Side-chain substitutions in a minibinder against the putative metal-dependent hydrolase BPUM_0784

Target sequence: MTSLQYPIGLYGPVENKTKEQLEAWIDQLAEIPQQYEAVTNQLTDAQLDTPYRTGGWTVRQLIHHVADSHLNAYLRFKLALTEETPHIRPYDQAGFAELPDSKAPISLSLPFISSLHRRWVTLLRGMTAEDFTASYYHPADQQTVSLYDATGMYVWHSTHHLAHITELIKRNQWN

Starting binder, a 64-residue minibinder: MLTAEAIRARFAELIDKGASDDEVMMYFLRVRQYIANNPNPLSAEYLRVLRELEAEFEEILEAQ

A model of the two together, with the target as the first chain:
């Protein structure tokens, strides 16, 4: 049980990899874009340009980061399904967050996240149990990641950043 | 090949390059998944190292 700086705690390993867990994760990924829209559509530019913690990204940067992160994840799924344990390319997240499109209105990324998740969920729902055992290799971290585990990781990633925004709104009483 | 030394070295590298909070957290999550998927006699040591680094990372963030 972690502090408020880890609002939903750390992702824990899953001992029993069930179809029911996987289906729940896929359903959550399908709902994530709506949740981001609902939380951010009432925020002003000043609120969007507020860091979610001291030294952290602004809400604006965070939304564009989710777009970048999930685009990379989606492509890694396709690579794992079409190649044998491919070595994916890491990217400089901090560097990406400083590029000009990370300063754009969040309306640039919210529809993109929505369309991306619809494609991703369509792919996931068409995958067999064997497909979820496919993996990719993350060379910077020297880690092999199965698509089953990656699905759970990105549900966590999505809800983790959503919680950073909702906790910031709550802390500042912006609602 | 995962080792305690590799975990510490990667964490130091991430901190030195100014990696985002997300990148550091995702690394910790990937290592925890690897340990769970590949049990061995050193798993308890790896988890202890991770908890130490997670605490150190929290201290770094609080100093910001």
């Amino acid at each position: 049980m972690t502090s408020l700086q880890y609002p939903i705690g750390l992702y824990g390993p899953v001992e029993n990899k069930t179809k029911e867990q996987l289906e729940a994760w896929i359903d959550q990924l399908a709902e994530i874009p709506q949740q981001y829209e609902a939380v951010t559509n009432q925020l002003t530019d000043a609120q969007l340009d507020t860091p979610y913690r001291t030294g952290g990204w602004t809400v604006r940067q965070l939304i564009h980061h989710v777009a970048d992160s999930h685009l990379n994840a989606y492509l890694r799924f396709k690579l794992a399904l079409t190649e044998e344990t491919p070595h994916i390319r890491p990217y400089d997240q901090a560097g990406f967050a400083e590029l000009p499109d990370s300063k754009a209105p969040i309306s640039l990324s919210l529809p993109f996240i929505s369309s991306l998740h619809r494609r991703w969920v369509t792919l996931l729902r068409g995958m067999t149990a064997e497909d979820f055992t496919a993996s990719y290799y993350h060379p910077a971290d020297q880690q092999t990641v199965s698509l089953y585990d990656a699905t759970g990781m990105y549900v966590w990633h999505s809800t983790h950043h959503l919680a950073h925004i909702t906790e910031l709104i709550k802390r500042n009483q912006w609602n | 090949m995962l080792t305690a030394e590799a975990i510490r070295a990667r964490f130091a590298e991430l901190i030195d390059k100014g990696a985002s909070d997300d990148e550091v957290m995702m690394y910790f999550l990937r290592v925890r998944q690897y340990i769970a998927n590949n049990p061995n006699p050193l798993s308890a040591e790896y988890l202890r190292v991770l908890r130490e680094l997670e605490a150190e990372f929290e201290e770094i963030l609080e100093a910001q």

The site combined target helices bearing H65, Q93, D149, M153, Y154, W156, H157 and H161, strands bearing H138, Q143 and V145, and loops bearing Y6, Y11, R53, W57 and D141. The binder met it mainly through its second helix. Every structure and binding outcome here was computed, not measured. Each mutant was made from the best design so far, called the reference, and compared with it.

The first mutant, S20N with E54I, had a far looser predicted hold on the target than the starting design. The binder's loop residue S20 had rested against target W57 and hydrogen-bonded to Q93, while its E54 only grazed the target. The mutant had no reliable pose, so the cause remained unclear.

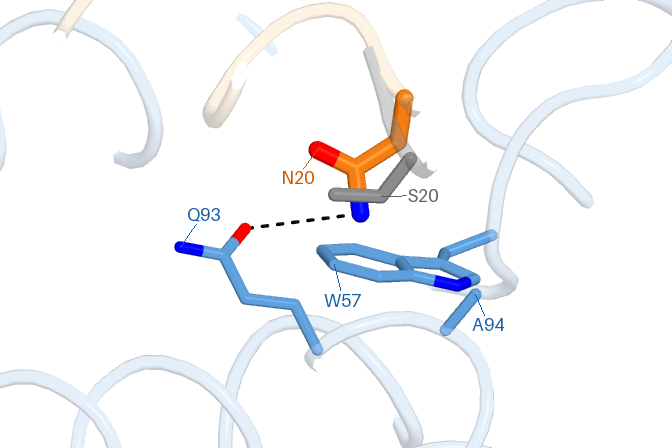
S20N beside target W57, Q93 and A94, with the old side chain gray, the new one orange and target residues blue. These views use one predicted model apiece and draw its polar contacts as dashes; only those that persist from model to model count as bonds in the text.

Introducing L29M and E62A was predicted to leave binding about the same. In helix 2, methionine kept leucine's contacts with target Y11 and W156 and also reached L10, a conservative hydrophobic exchange. Binder position 62 made no lasting contact either way. The reference stayed unchanged.

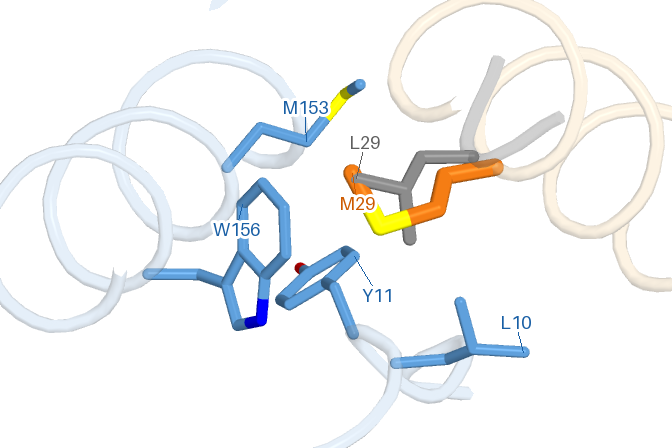
L29M with target L10, Y11, M153 and W156.

Modelling placed M26W with L29A far above the reference. Binder M26 had packed against target Y154, whereas tryptophan also covered M153 and H157, suggesting that a broad ring suited this surface. Alanine at 29 kept target Y11 but gave up W156, and binder Q33 gained a hydrogen bond to Y11. The substitutions' separate contributions were unknown, and both were carried forward.

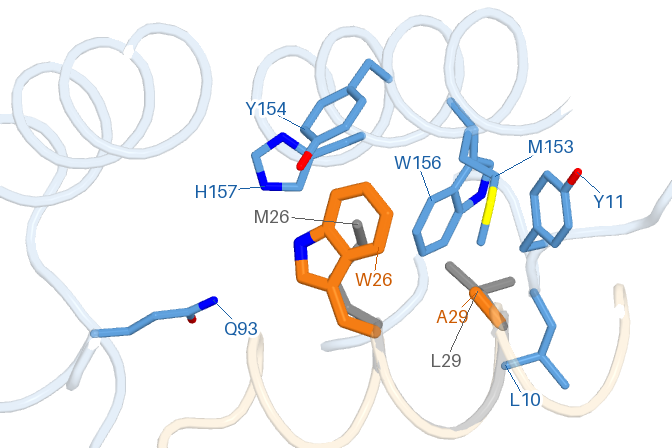
M26W and L29A with target Y11, M153, Y154, W156 and H157.

The expected effect of D21N with N37D on affinity was strongly detrimental, and no dependable pose emerged. Binder D21 had formed a salt bridge with target R53 and a hydrogen bond with Y52, and binder N37 had hydrogen-bonded to target K17 and D149. The mutant removed a charge that complemented R53 and added one liable to repel D149; either could have hurt.

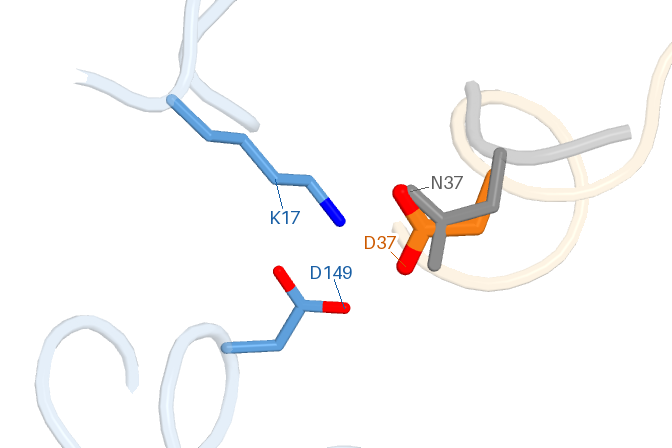
N37D laid onto the earlier design's pose, near target K17 and D149.

Calculations on Q33A with Y34F suggested poorer binding. Binder Q33 had hydrogen-bonded to target Y11 and lain against P13 and D149, but alanine lost the bond and only brushed the surface. Phenylalanine at 34 preserved tyrosine's contact with target Q143, making the shortened glutamine the likelier cause.

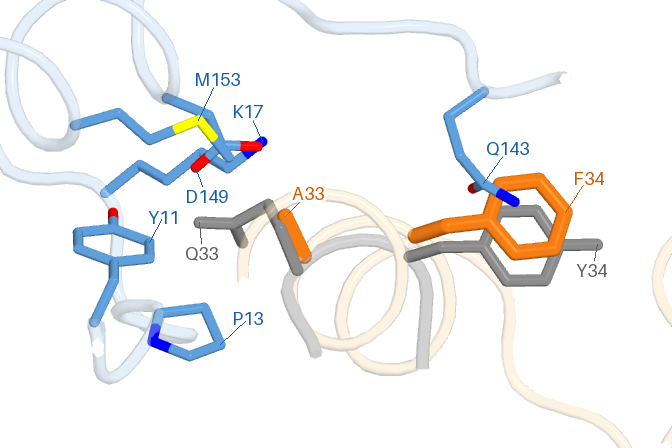
Q33A and Y34F with target Y11, P13, Q143 and D149.

Together, D22T and L61Q gave a severely compromised predicted affinity, with no convincing pose. Binder D22 had hydrogen-bonded to target H65, Q93, H157 and H161, a network that the shorter, uncharged threonine probably could not sustain. In helix 3, the binder also lost the leucine that had lain against target Q5 and R53.

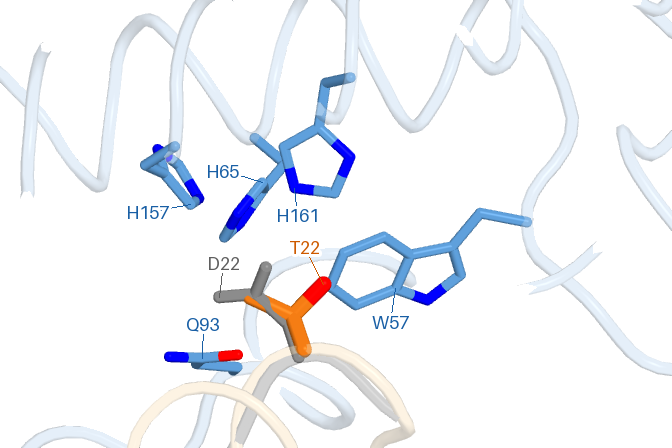
D22T laid onto the earlier design's pose, among target W57, H65, Q93, H157 and H161.

With S20M and R30A, the modelled grip was far looser than the reference's. Methionine at 20 still touched target W57 but lost the hydrogen bond to Q93. Binder R30, although near the positive target R76, had formed a salt bridge with D141, hydrogen-bonded to H138 and stretched across Q143, V145 and M153. Alanine merely touched D141 and Q143, so both substitutions sacrificed polar interactions.

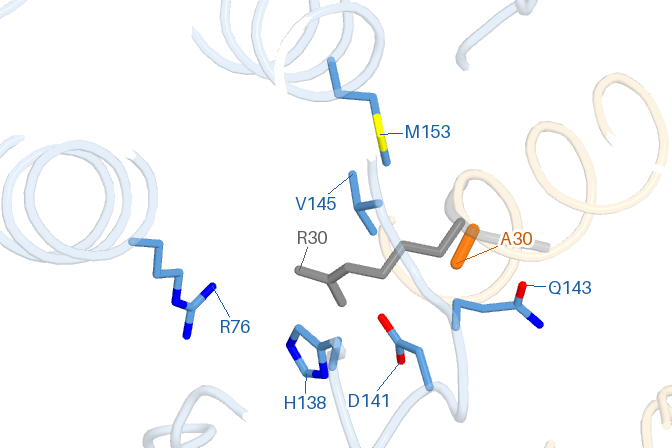
R30A with target R76, H138, D141, Q143, V145 and M153.

Introducing R32L and N37Q was predicted to lower binding sharply. Leucine at 32 kept the contact with target P13 and added L10. The longer amide at 37 still bonded to target D149 but no longer to K17, and binder R30 slipped off target V145 and M153. The added hydrophobic contact apparently could not offset these changes.

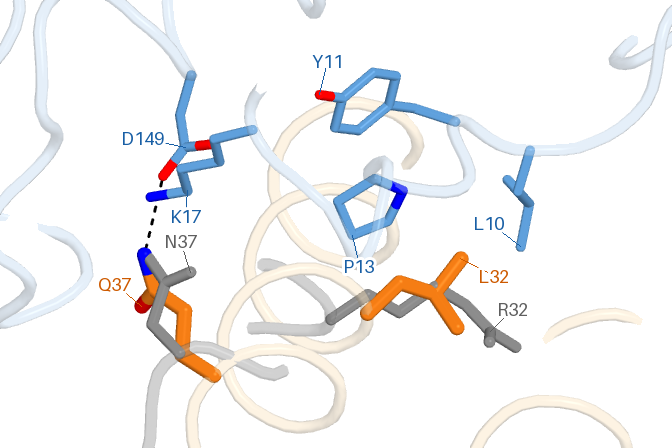
R32L and N37Q with target L10, P13, K17 and D149.

S20Y with A29F fell far below the reference in the predictions. Phenylalanine at 29 extended from target Y11 to V145, D149 and M153, but tyrosine at 20 abandoned W57, Q93 and A94. Binder R10 also lost its hold on target A140. The bulky rings may have shifted the binder, so touching more residues at one position did not guarantee a better fit.

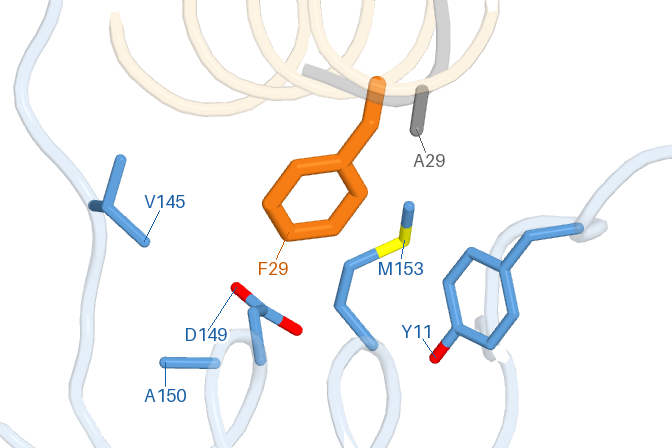
A29F with target Y11, V145, D149 and M153.

For D22L with W26S, the computed effect on affinity was highly unfavorable, and the pose was unresolved. Leucine could not reproduce the hydrogen bonds from binder D22 to the target's histidines, and serine offered little to replace the ring lying over target M153, Y154 and H157. Either loss might have sufficed.

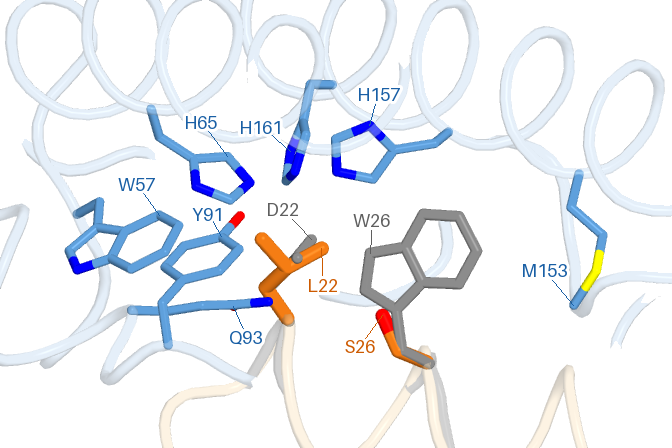
D22L and W26S laid onto the earlier design's pose, near target H65, Q93, M153, H157 and H161.

Modelling D21Y with W26N pointed to much poorer binding, again without a trustworthy pose. Tyrosine at 21 lacked the charge to pair with target R53, while asparagine at 26 put a small polar group where tryptophan had supplied broad packing. The two effects could not be separated.

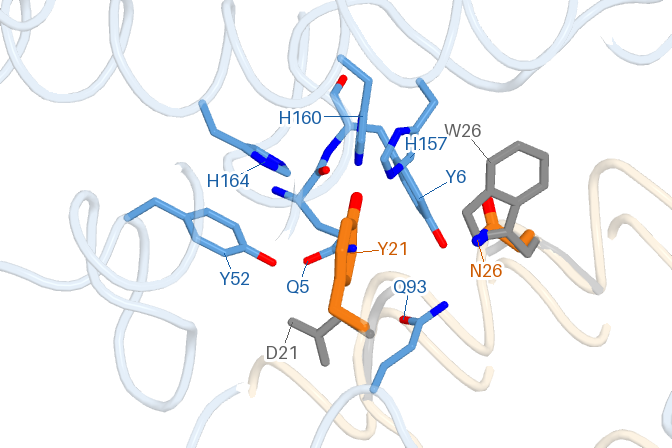
D21Y and W26N laid onto the earlier design's pose, near target Q5, Y6, Y52, Q93 and H157.

M25L and P39K gave an improved predicted affinity. Leucine at 25 retained methionine's packing against target Y6 and W156, though not H160. In the loop after helix 2, lysine formed a salt bridge with target E15 where proline had made no stable contact. Binder W26 also reached target W156, and binder Q33 bonded to the backbone of target V14. The new charge pair and closer fit may both have helped, and this mutant became the reference.

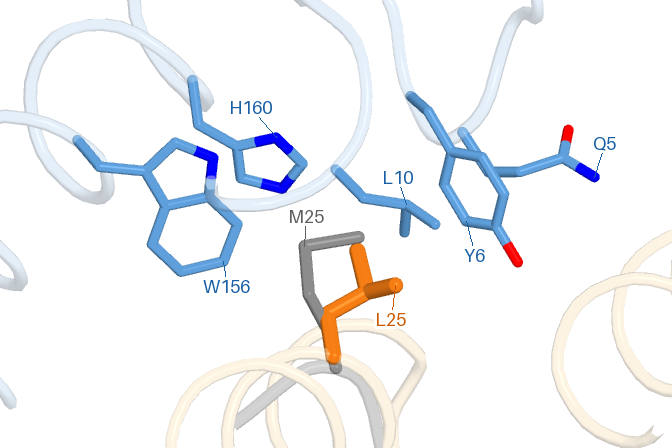
M25L with target Y6, L10, W156 and H160.

With I7M and K17N, the predicted hold was neither appreciably firmer nor looser. Both positions lay in the binder's first helix and made no sustained target contact before or after, which probably explained their tolerance. Neither substitution was kept.

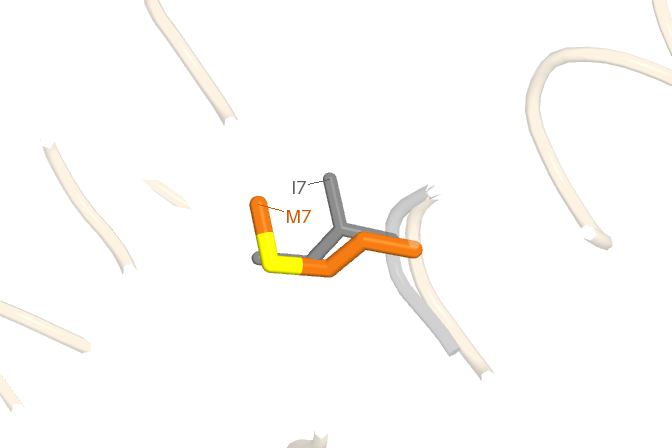
I7M, with no target residue close enough to be drawn.

Introducing W26R and Q33Y was expected to weaken binding greatly, and no credible pose was found. Arginine put a charge where binder W26 had lain against target M153, Y154, W156 and H157. Tyrosine at 33 may have been too bulky and rigid to reproduce glutamine's bonds to target Y11 and the V14 backbone.

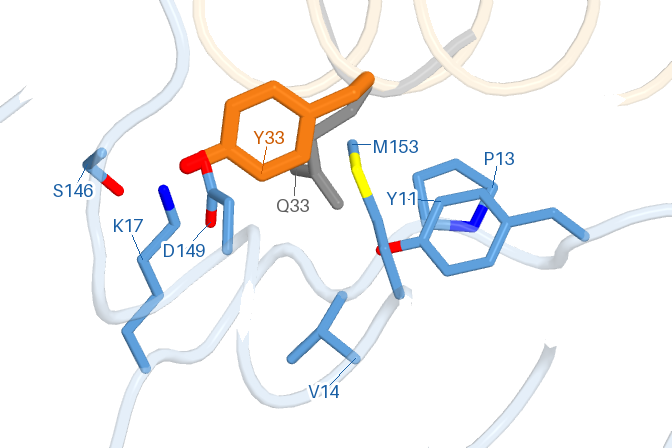
Q33Y laid onto the earlier design's pose, near target Y11, P13, V14, D149 and M153.

The predictions put E54Q with L61I above the reference. In helix 3, binder E54 had touched target L10 and made a backbone hydrogen bond with Y6. Glutamine both hydrogen-bonded to Y6 and packed against it, while keeping L10. Isoleucine at 61 preserved the contacts with target Q5 and R53, and binder R32 gained a bond to the backbone of target Y11. A neutral amide may have suited this largely nonpolar patch, although it was not tested alone. Both substitutions entered the reference.

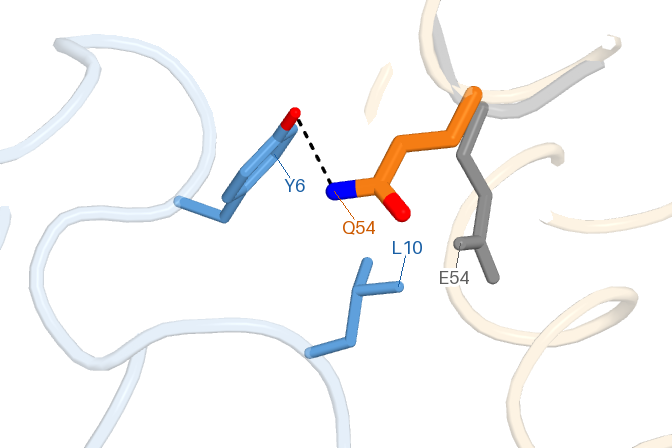
E54Q with target Y6 and L10.

The computed effect of N37D with Q54V on affinity was strongly detrimental. Aspartate at 37 formed a salt bridge with target K17 but sat close to the equally negative D149, to which asparagine had hydrogen-bonded. Valine at 54 lost steady contact with target Y6 and L10. Repulsion and lost reach were both plausible causes.

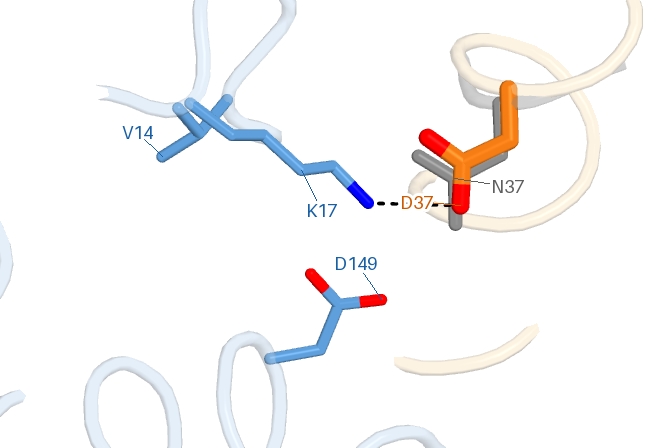
N37D with target V14, K17 and D149.

The best design overall carried M25L, M26W, L29A, P39K, E54Q and L61I. It had a confidently modelled interface and was predicted to bind far better than the starting design.

Final sequence: MLTAEAIRARFAELIDKGASDDEVLWYFARVRQYIANNKNPLSAEYLRVLRELQAEFEEIIEAQ

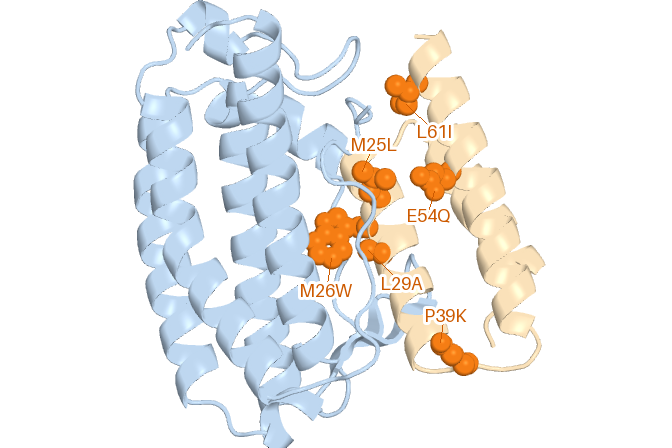
The final complex, with the target pale blue, the binder pale orange and side chains that differ from the start as orange spheres.

Because substitutions came in pairs, the preferences of individual positions remained inferences. The predictions favored a polar anchor at the start of binder helix 2: a small serine at 20 bonding to target Q93, aspartate at 21 pairing with R53, and aspartate at 22 meeting H65, H157 and H161. Beside it, they favored leucine at binder position 25 against target Y6 and W156, and tryptophan at 26 over M153, Y154 and H157, accompanied by alanine at 29.

Farther along the binder, they favored arginine at 30 for target H138 and D141, arginine at 32 and glutamine at 33 around target Y11, and asparagine at 37 bridging target K17 and D149. At the edges, the preferred design placed lysine at 39 opposite target E15, glutamine at 54 against Y6, and isoleucine at 61 against R53. The predictions disfavored mutants that enlarged binder residue 20, removed the charge at 21, 22 or 30, made 26 small or charged, replaced the amide at 33, put an acid beside target D149, or placed a branched hydrophobic side chain at 54.